# Side-chain swaps in a nanobody against acyl carrier protein

The target is an acyl carrier protein from Bacteroidota.

Target sequence: MNEERYHQLRDIIQIYLPEDVSVTDISKESHFTNELNINSAHLVDIVLDVEDAFDIMLENEDMEQMQTVGDALDIIETKLAKK

Starting nanobody, numbered sequentially along the chain: EVQVVESGGGLVQPGGSLRLSCAASGFSFDDDGFFLGWYRQAPGNQHERVAIISSSDRTRYPDSVKGRFTISRDNAKNTGYLQMNSLKSEDTAVYYCATYFIEAGSIRLAYWGQGTQVTVSS

Modelled complex:
Amino acid sequence: MNEERYHQLRDIIQIYLPEDVSVTDISKESHFTNELNINSAHLVDIVLDVEDAFDIMLENEDMEQMQTVGDALDIIETKLAKK
Amino acid sequence: EVQVVESGGGLVQPGGSLRLSCAASGFSFDDDGFFLGWYRQAPGNQHERVAIISSSDRTRYPDSVKGRFTISRDNAKNTGYLQMNSLKSEDTAVYYCATYFIEAGSIRLAYWGQGTQVTVSS
């Protein structure tokens, strides 16, 4: 149902993947830092790119709970539903 | 313990300017992987984020303040700033700064100060 939003999110994440991690290895269960090896500075940039791409604002609690790609997708969908 | 303390609020006329400060302790702005944000709350309203700056110096502002507010930071003083120009009556609120940082692969909870009152009135 939310495949277009998932693909948009995956495209954002792809920008920050290290060379040895393929975008095709991303799944909703993928952990940003532990599995995709995205560093702290890049995770900060992902949050801003998500806000830009979806025209949403992430709250403190959202950012604290965002550990996996699926977490980020759930947050995006919740924020879009409340716009 | 991580703490932030806001200062610099006050009473100002419409069209005036103020500079708010956010003094941080318990962590360093020299570290990678953090945000510094400014929020405001007027009576009866929810908190509104008015500025955010990342550890890579990327900034975002809502349309309501874009072009009038500027967020910055001074890593040597471990202090963030919000320069507010062309102030309007609708900018009247308590202003809070908050920090977020990444530790052990997770975004940690932001630390909030007690706020500083900004009043824009004739």
């Amino acid at each position: 149902m939310n495949e277009e939003r998932y693909h948009q999110l995956r495209d954002i994440i792809q920008i920050y993947l290290p060379e040895d991690v393929s975008v095709t290895d991303i799944s909703k269960e993928s952990h940003f830092t532990n599995e995709l090896n995205i560093n702290s500075a890049h995770l900060v940039d992902i949050v801003l790119d998500v806000e830009d791409a979806f025209d949403i604002m992430l709250e403190n609690e959202d950012m604290e709970q965002m550990q996996t790609v699926g977490d980020a997708l759930d947050i995006i969908e919740t924020k879009l539903a409340k716009k | 313990e991580v703490q932030v303390v806001e200062s610099g609020g006050g009473l100002v006329q419409p069209g005036g300017s103020l500079r708010l400060s956010c003094a941080a302790s318990g962590f360093s702005f020299d570290d990678d992987g953090f945000f510094l944000g400014w929020y405001r709350q007027a009576p009866g309203n929810q908190h509104e984020r008015v500025a955010i700056i990342s550890s890579s110096d990327r900034t975002r502002y809502p349309d309501s303040v874009k072009g009038r507010f500027t967020i910055s930071r001074d890593n040597a003083k471990n202090t963030g700033y919000l320069q507010m120009n062309s102030l309007k009556s609708e900018d009247t609120a308590v202003y809070y700064c908050a920090t977020y940082f990444i530790e052990a692969g997770s975004i940690r909870l932001a630390y909030w100060g007690q706020g500083t009152q900004v009043t824009v009135s004739s």

All structures and binding effects here are computed predictions, not experimental findings.

## Ser56→Arg

Binder Ser56, in CDR2, hydrogen-bonds to target Asp45. With arginine in its place, predicted affinity holds, and the starting design stays. Arg56 forms a salt bridge with Asp45 and a hydrogen bond to target His42, but lost packing on target Val47 and Leu48 may offset these gains.

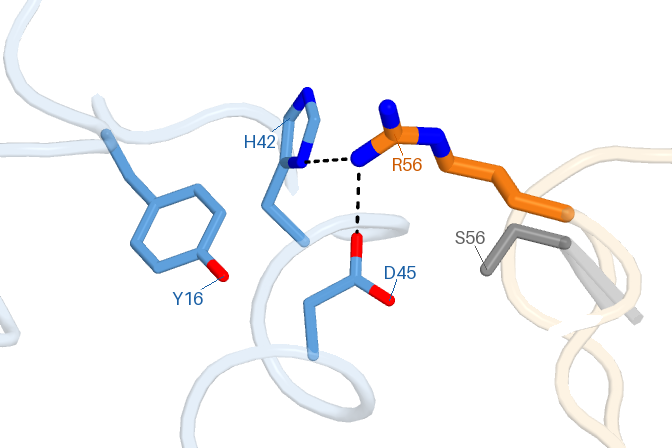
Ser56→Arg near target His42 and Asp45, with the old side chain gray, the new one orange and target residues blue. Throughout, dashed lines are the polar contacts of just the one model drawn; a bond that most other predictions lack is treated as absent in the text.

## Arg58→Met

Binder Arg58, in CDR2, forms salt bridges with target Asp45, Asp49 and Asp52 and rests against Leu48. After the swap to methionine, the modelled interface is far less stable. No reliable binding pose emerges, probably because a neutral side chain cannot pair with this acidic cluster.

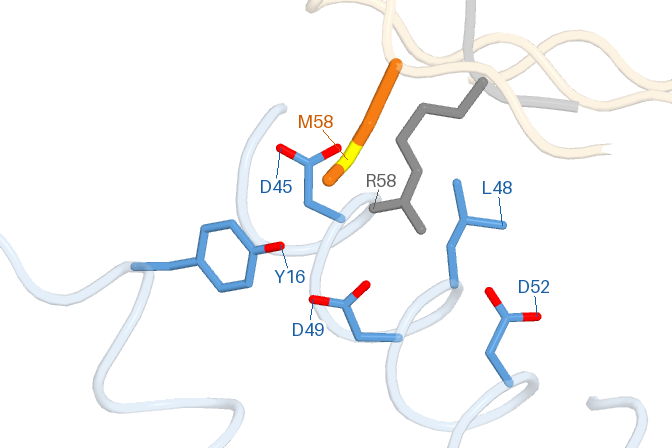
Arg58→Met with target Asp45, Leu48, Asp49 and Asp52.

## Ser56→Thr

Threonine adds a methyl group to binder Ser56, the hydrogen-bond partner of target Asp45. The variant is predicted to bind about as well as the starting design and is not kept. Thr56 makes the same bond, so the methyl seems to matter little.

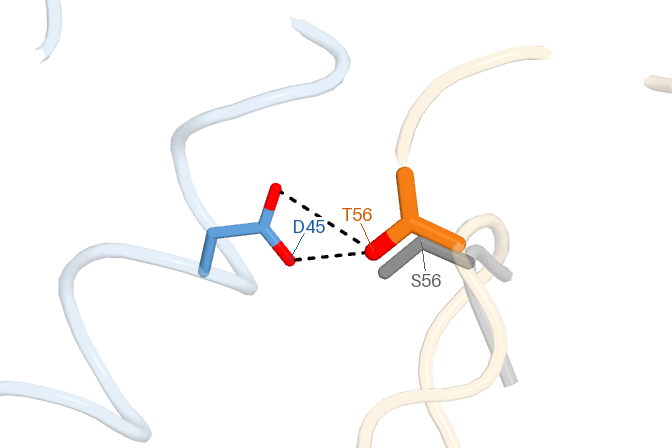
Ser56→Thr beside target Asp45.

## Ser56→Arg + Arg58→Tyr

Both original binder residues contact target Asp45, and Arg58 also reaches Leu48, Asp49 and Asp52. As a result of the two swaps, predicted affinity falls sharply. The nanobody has no dependable placement. Since Ser56→Arg alone is neutral, losing the charge at position 58 is the likelier cause.

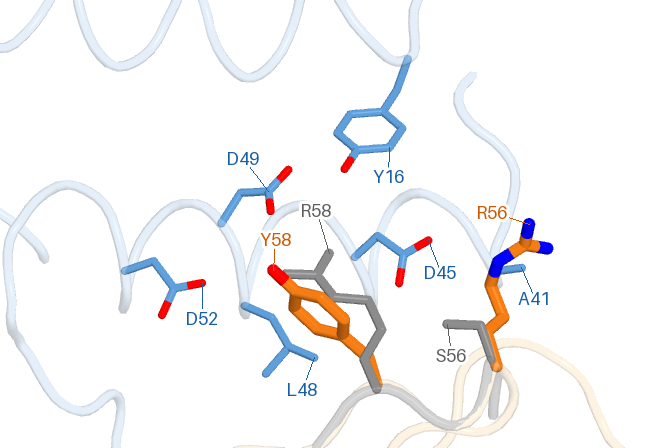
Ser56→Arg + Arg58→Tyr laid onto the earlier design's pose, near target Asp45, Asp49 and Asp52.

## Tyr100→Thr

Binder Tyr100, in CDR3, hydrogen-bonds to target Asn60 and lies against it and Met63. With threonine, the modelled interface is more stable, making this the best design so far. Thr100 keeps the hydrogen bond and gives up the packing. A smaller residue may fit more easily, though the contacts alone do not explain the gain.

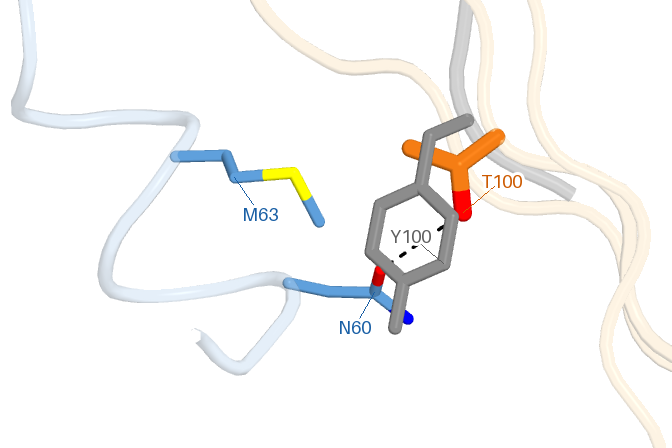
Tyr100→Thr with target Asn60 and Met63.

## Arg60→Phe + Thr100→Ser

Binder Arg60, in CDR2, forms salt bridges with target Glu51 and Asp52, while binder Thr100 bonds to target Asn60. Against the best design so far, the pair is predicted to give a much poorer binder. No convincing pose remains. The lost salt bridges are a plausible cause, but this variant does not separate the swaps.

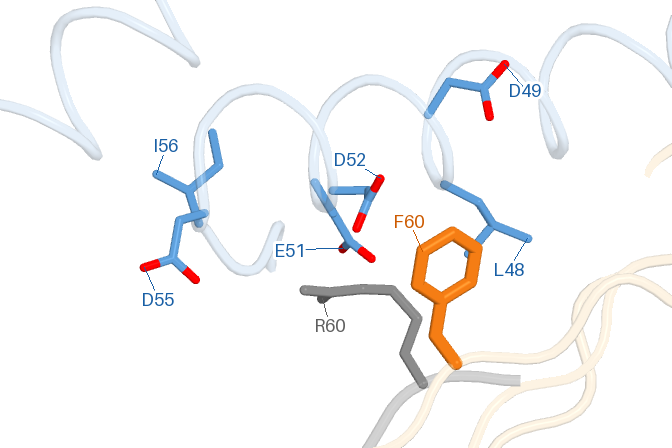
Arg60→Phe near target Leu48, Glu51 and Asp52.

## Arg58→Lys + Leu109→Ser

Binder Arg58 pairs with target Asp45, Asp49 and Asp52, whereas Leu109, in CDR3, has no lasting target contact. With both swaps, predicted affinity increases, and they are carried forward alongside Thr100.

Lys58 lies against Asp45 and keeps a salt bridge to Asp49. Binder Ser54 gains a hydrogen bond to Asp45, and binder Ile107 meets target Asn60 as Thr100 loses its bond there. Lysine apparently supplies the needed charge, but neither swap can be credited alone.

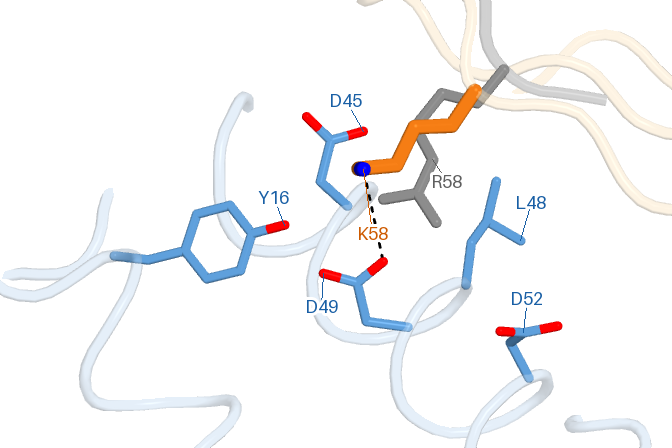
Arg58→Lys with target Asp45, Leu48, Asp49 and Asp52.

## Thr100→Ser

Binder Thr100 now only grazes target Asn60. With serine, the modelled interface is about as stable as before, and threonine stays. Ser100 is just as loosely engaged, which suggests that Arg60→Phe caused the earlier paired loss.

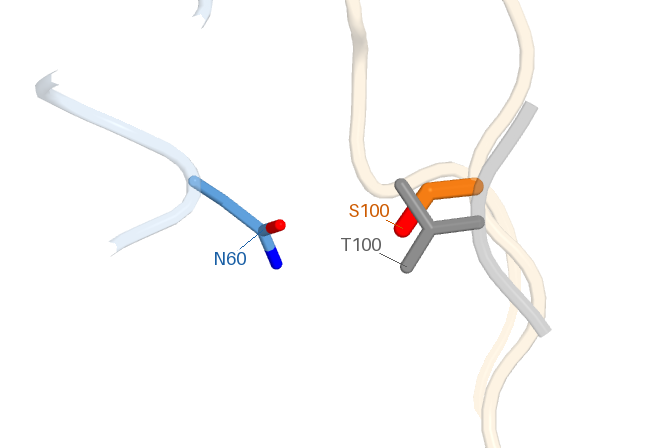
Thr100→Ser beside target Asn60.

## Ser56→Asp

Aspartate replaces binder Ser56, whose hydroxyl bonds to target Asp45. The swap is predicted to leave a far poorer binder. Asp56 puts a negative charge close to Asp45, and repulsion would explain why it fails where threonine and arginine are tolerated.

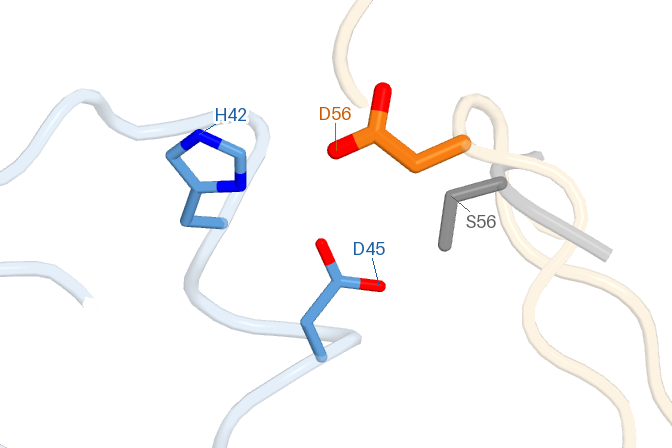
Ser56→Asp near target His42 and Asp45.

## Gly33→Ile + Arg60→Asn

Binder Gly33, in CDR1, skims target Ser40, Ala41 and Val44, while binder Arg60 pairs with target Glu51 and Asp52. As a result of these swaps, predicted affinity decreases. Ile33 settles against the residues glycine skimmed, and the new asparagine hydrogen-bonds to target Glu51 and the Leu48 backbone. These contacts probably cannot make up for the missing salt bridges, though the two effects are not isolated.

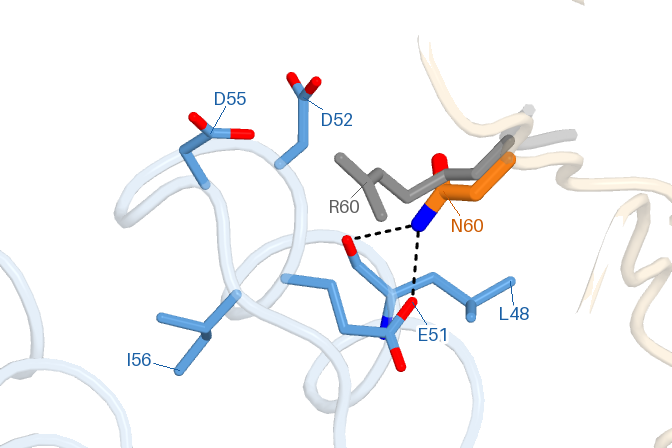
Arg60→Asn with target Leu48, Glu51 and Asp52.

## Arg60→Tyr

Besides its salt bridges, binder Arg60 rests on target Leu48. With tyrosine, the computed interface is much less stable. Tyr60 touches target Leu48 and Asp52 and hydrogen-bonds to Asp49, but the pose shifts and binder Phe35 loses target Val47 and Met63. The salt bridges may help hold the whole nanobody in register.

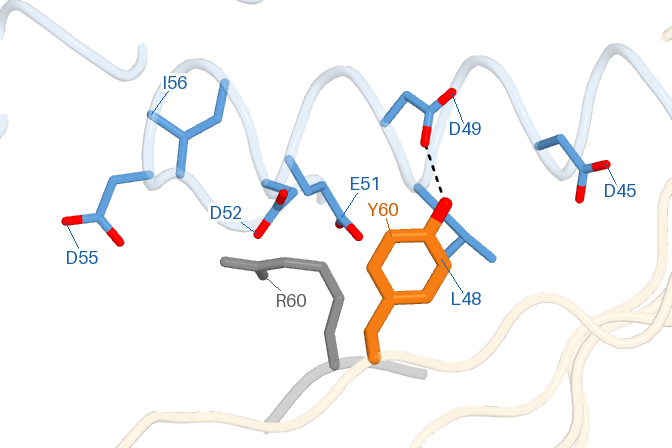
Arg60→Tyr near target Leu48, Asp49, Glu51 and Asp52.

## Ser54→Arg

Binder Ser54, in CDR2, sits against target Val44 and hydrogen-bonds to Asp45. Arginine here is predicted to make a much weaker binder. No trustworthy pose is found. Although its charge complements the nearby acids, arginine is probably too large for this site.

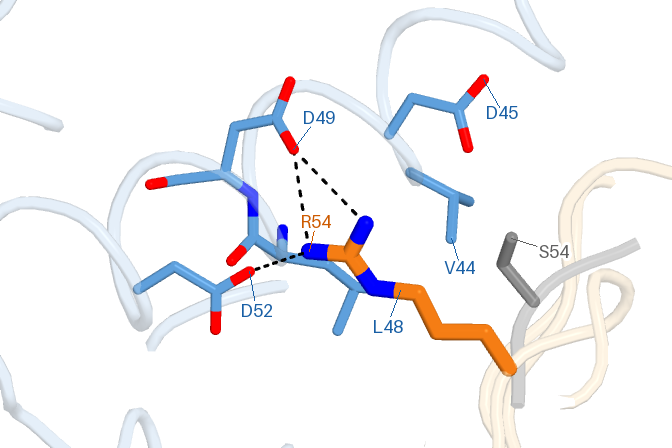
Ser54→Arg with target Val44, Asp45 and Leu48.

## Ser55→His

Binder Ser55, in CDR2, only brushes target Val44. With histidine, predicted affinity drops. His55 finds no steady partner, and elsewhere binder Ile102 gains packing on target Ser40 while binder Ile107 loses it on target Asn60. These changes do not clearly explain the decline.

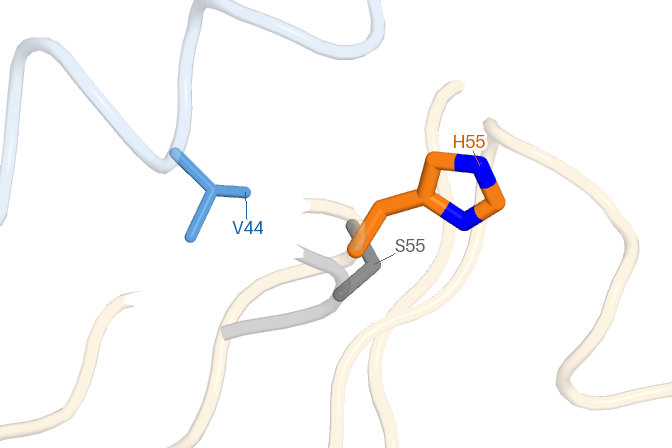
Ser55→His beside target Val44.

## Phe35→Tyr

Binder Phe35, in CDR1, covers a hydrophobic patch of target Val44, Val47, Leu48 and Met63. After the swap to tyrosine, the modelled interface is far less stable. Tyr35 hydrogen-bonds to target Asn60 but loses Val47 and Leu48. Accommodating the hydroxyl likely draws the ring off part of the patch.

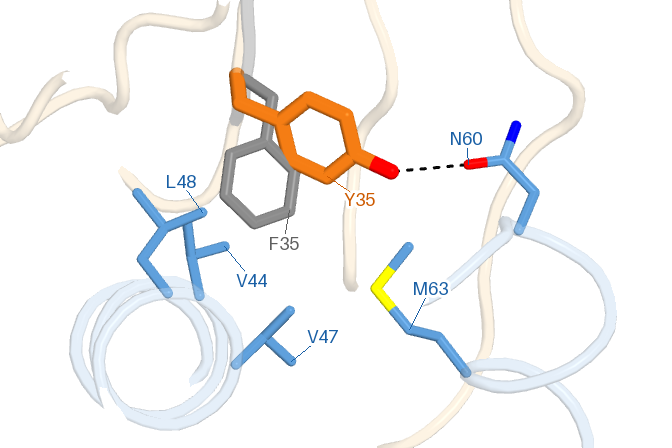
Phe35→Tyr with target Val44, Val47, Leu48, Asn60 and Met63.

## Phe35→Trp

Tryptophan replaces binder Phe35 over the same nonpolar patch. Against the best design so far, it is predicted to give a poorer binder. Trp35 keeps phenylalanine's partners and adds a hydrogen bond to the target's Val44 backbone. Its bulk may strain the fit, while the retained packing may explain why it costs less than tyrosine.

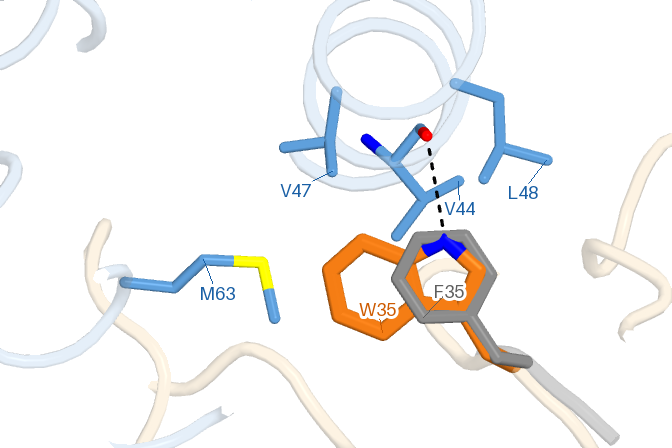
Phe35→Trp with target Val44, Val47, Leu48 and Met63.

## Arg60→Lys

Binder Arg60 lies along target Leu48, Glu51 and Asp52, pairing with both acids. With lysine, predicted affinity decreases. Lys60 keeps the salt bridges but loses the packing on Glu51, suggesting that arginine's broad, flat guanidinium group matters as well as its charge.

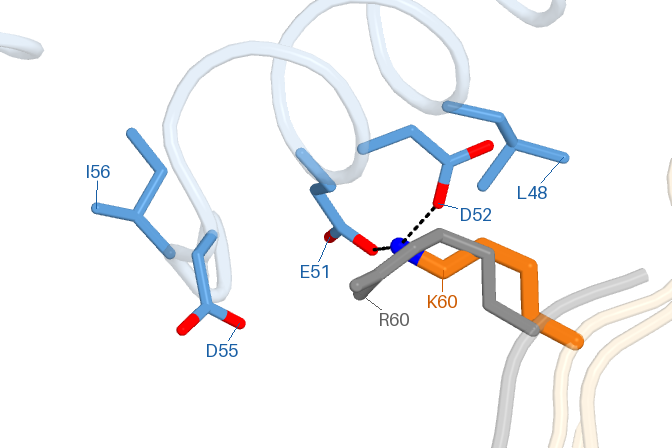
Arg60→Lys near target Leu48, Glu51 and Asp52.

## Arg60→Trp

Tryptophan replaces binder Arg60, the partner of target Glu51 and Asp52. The resulting interface is predicted to be much less stable. Trp60 contacts only target Met57. As with the other aromatics here, an uncharged ring seems a poor match for the acids.

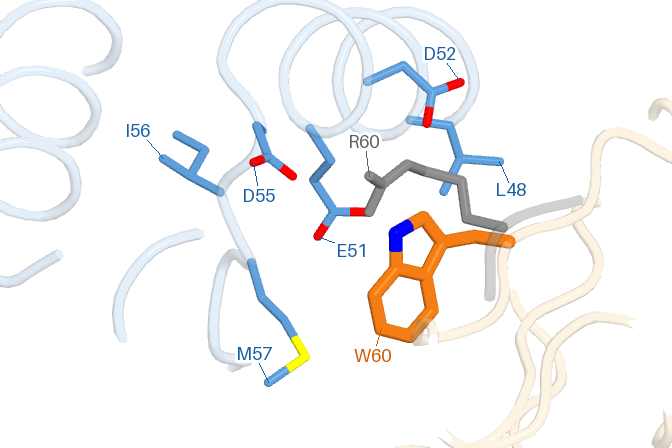
Arg60→Trp with target Glu51, Asp52 and Met57.

## Ser106→Arg

Binder Ser106, in CDR3, has no persistent contact with the target. Arginine is predicted to make a better binder, and the swap is kept. Arg106 forms a salt bridge with target Glu64, and binder Thr100 regains its bond to target Asn60, although binder Ile107 leaves target Met63. The gain plausibly comes from reaching an acid that serine could not.

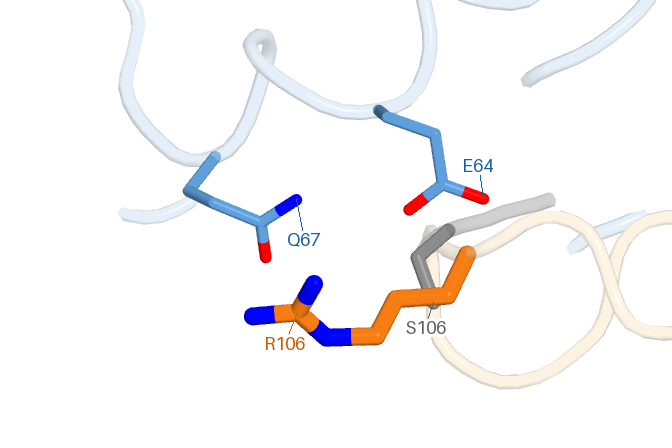
Ser106→Arg near target Glu64 and Gln67.

## Arg58→Lys + Tyr100→Thr + Ser106→Arg + Leu109→Ser

The best design overall carries these four swaps. Its interface is modelled with confidence, and it is predicted to bind far better than the starting nanobody.

Final sequence: EVQVVESGGGLVQPGGSLRLSCAASGFSFDDDGFFLGWYRQAPGNQHERVAIISSSDKTRYPDSVKGRFTISRDNAKNTGYLQMNSLKSEDTAVYYCATTFIEAGRIRSAYWGQGTQVTVSS

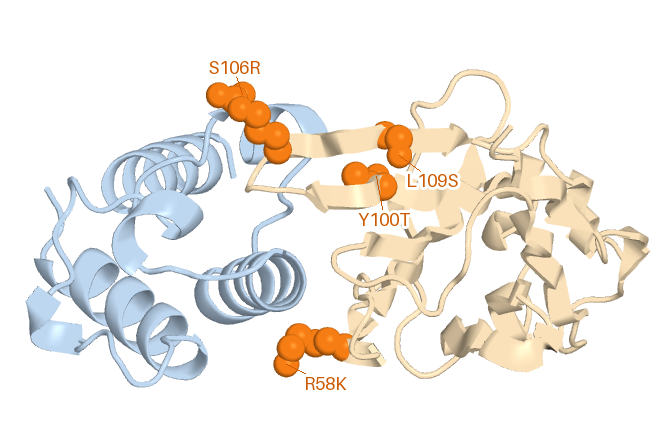
The final complex, with the target pale blue, the binder pale orange and side chains that differ from the start as orange spheres.

The predictions favor a binder that meets this target's acids with positive charge and covers its hydrophobic patch closely. In CDR2, that means lysine or arginine at 58, facing target Asp45 and Asp49, and arginine at 60, facing target Glu51 and Asp52. In CDR3, arginine at 106 reaches target Glu64. Phenylalanine at binder position 35 best suits target Val44, Val47, Leu48 and Met63. Small hydroxyl-bearing residues serve at binder positions 54 and 56, beside target Asp45, and at 100, beside target Asn60.

The predictions disfavor an uncharged binder residue at 58 or 60, an acid at 56, a larger or more polar ring at 35, and bulk at 54 or 55. Added positive charge appears to help only where it has room and an acid within reach.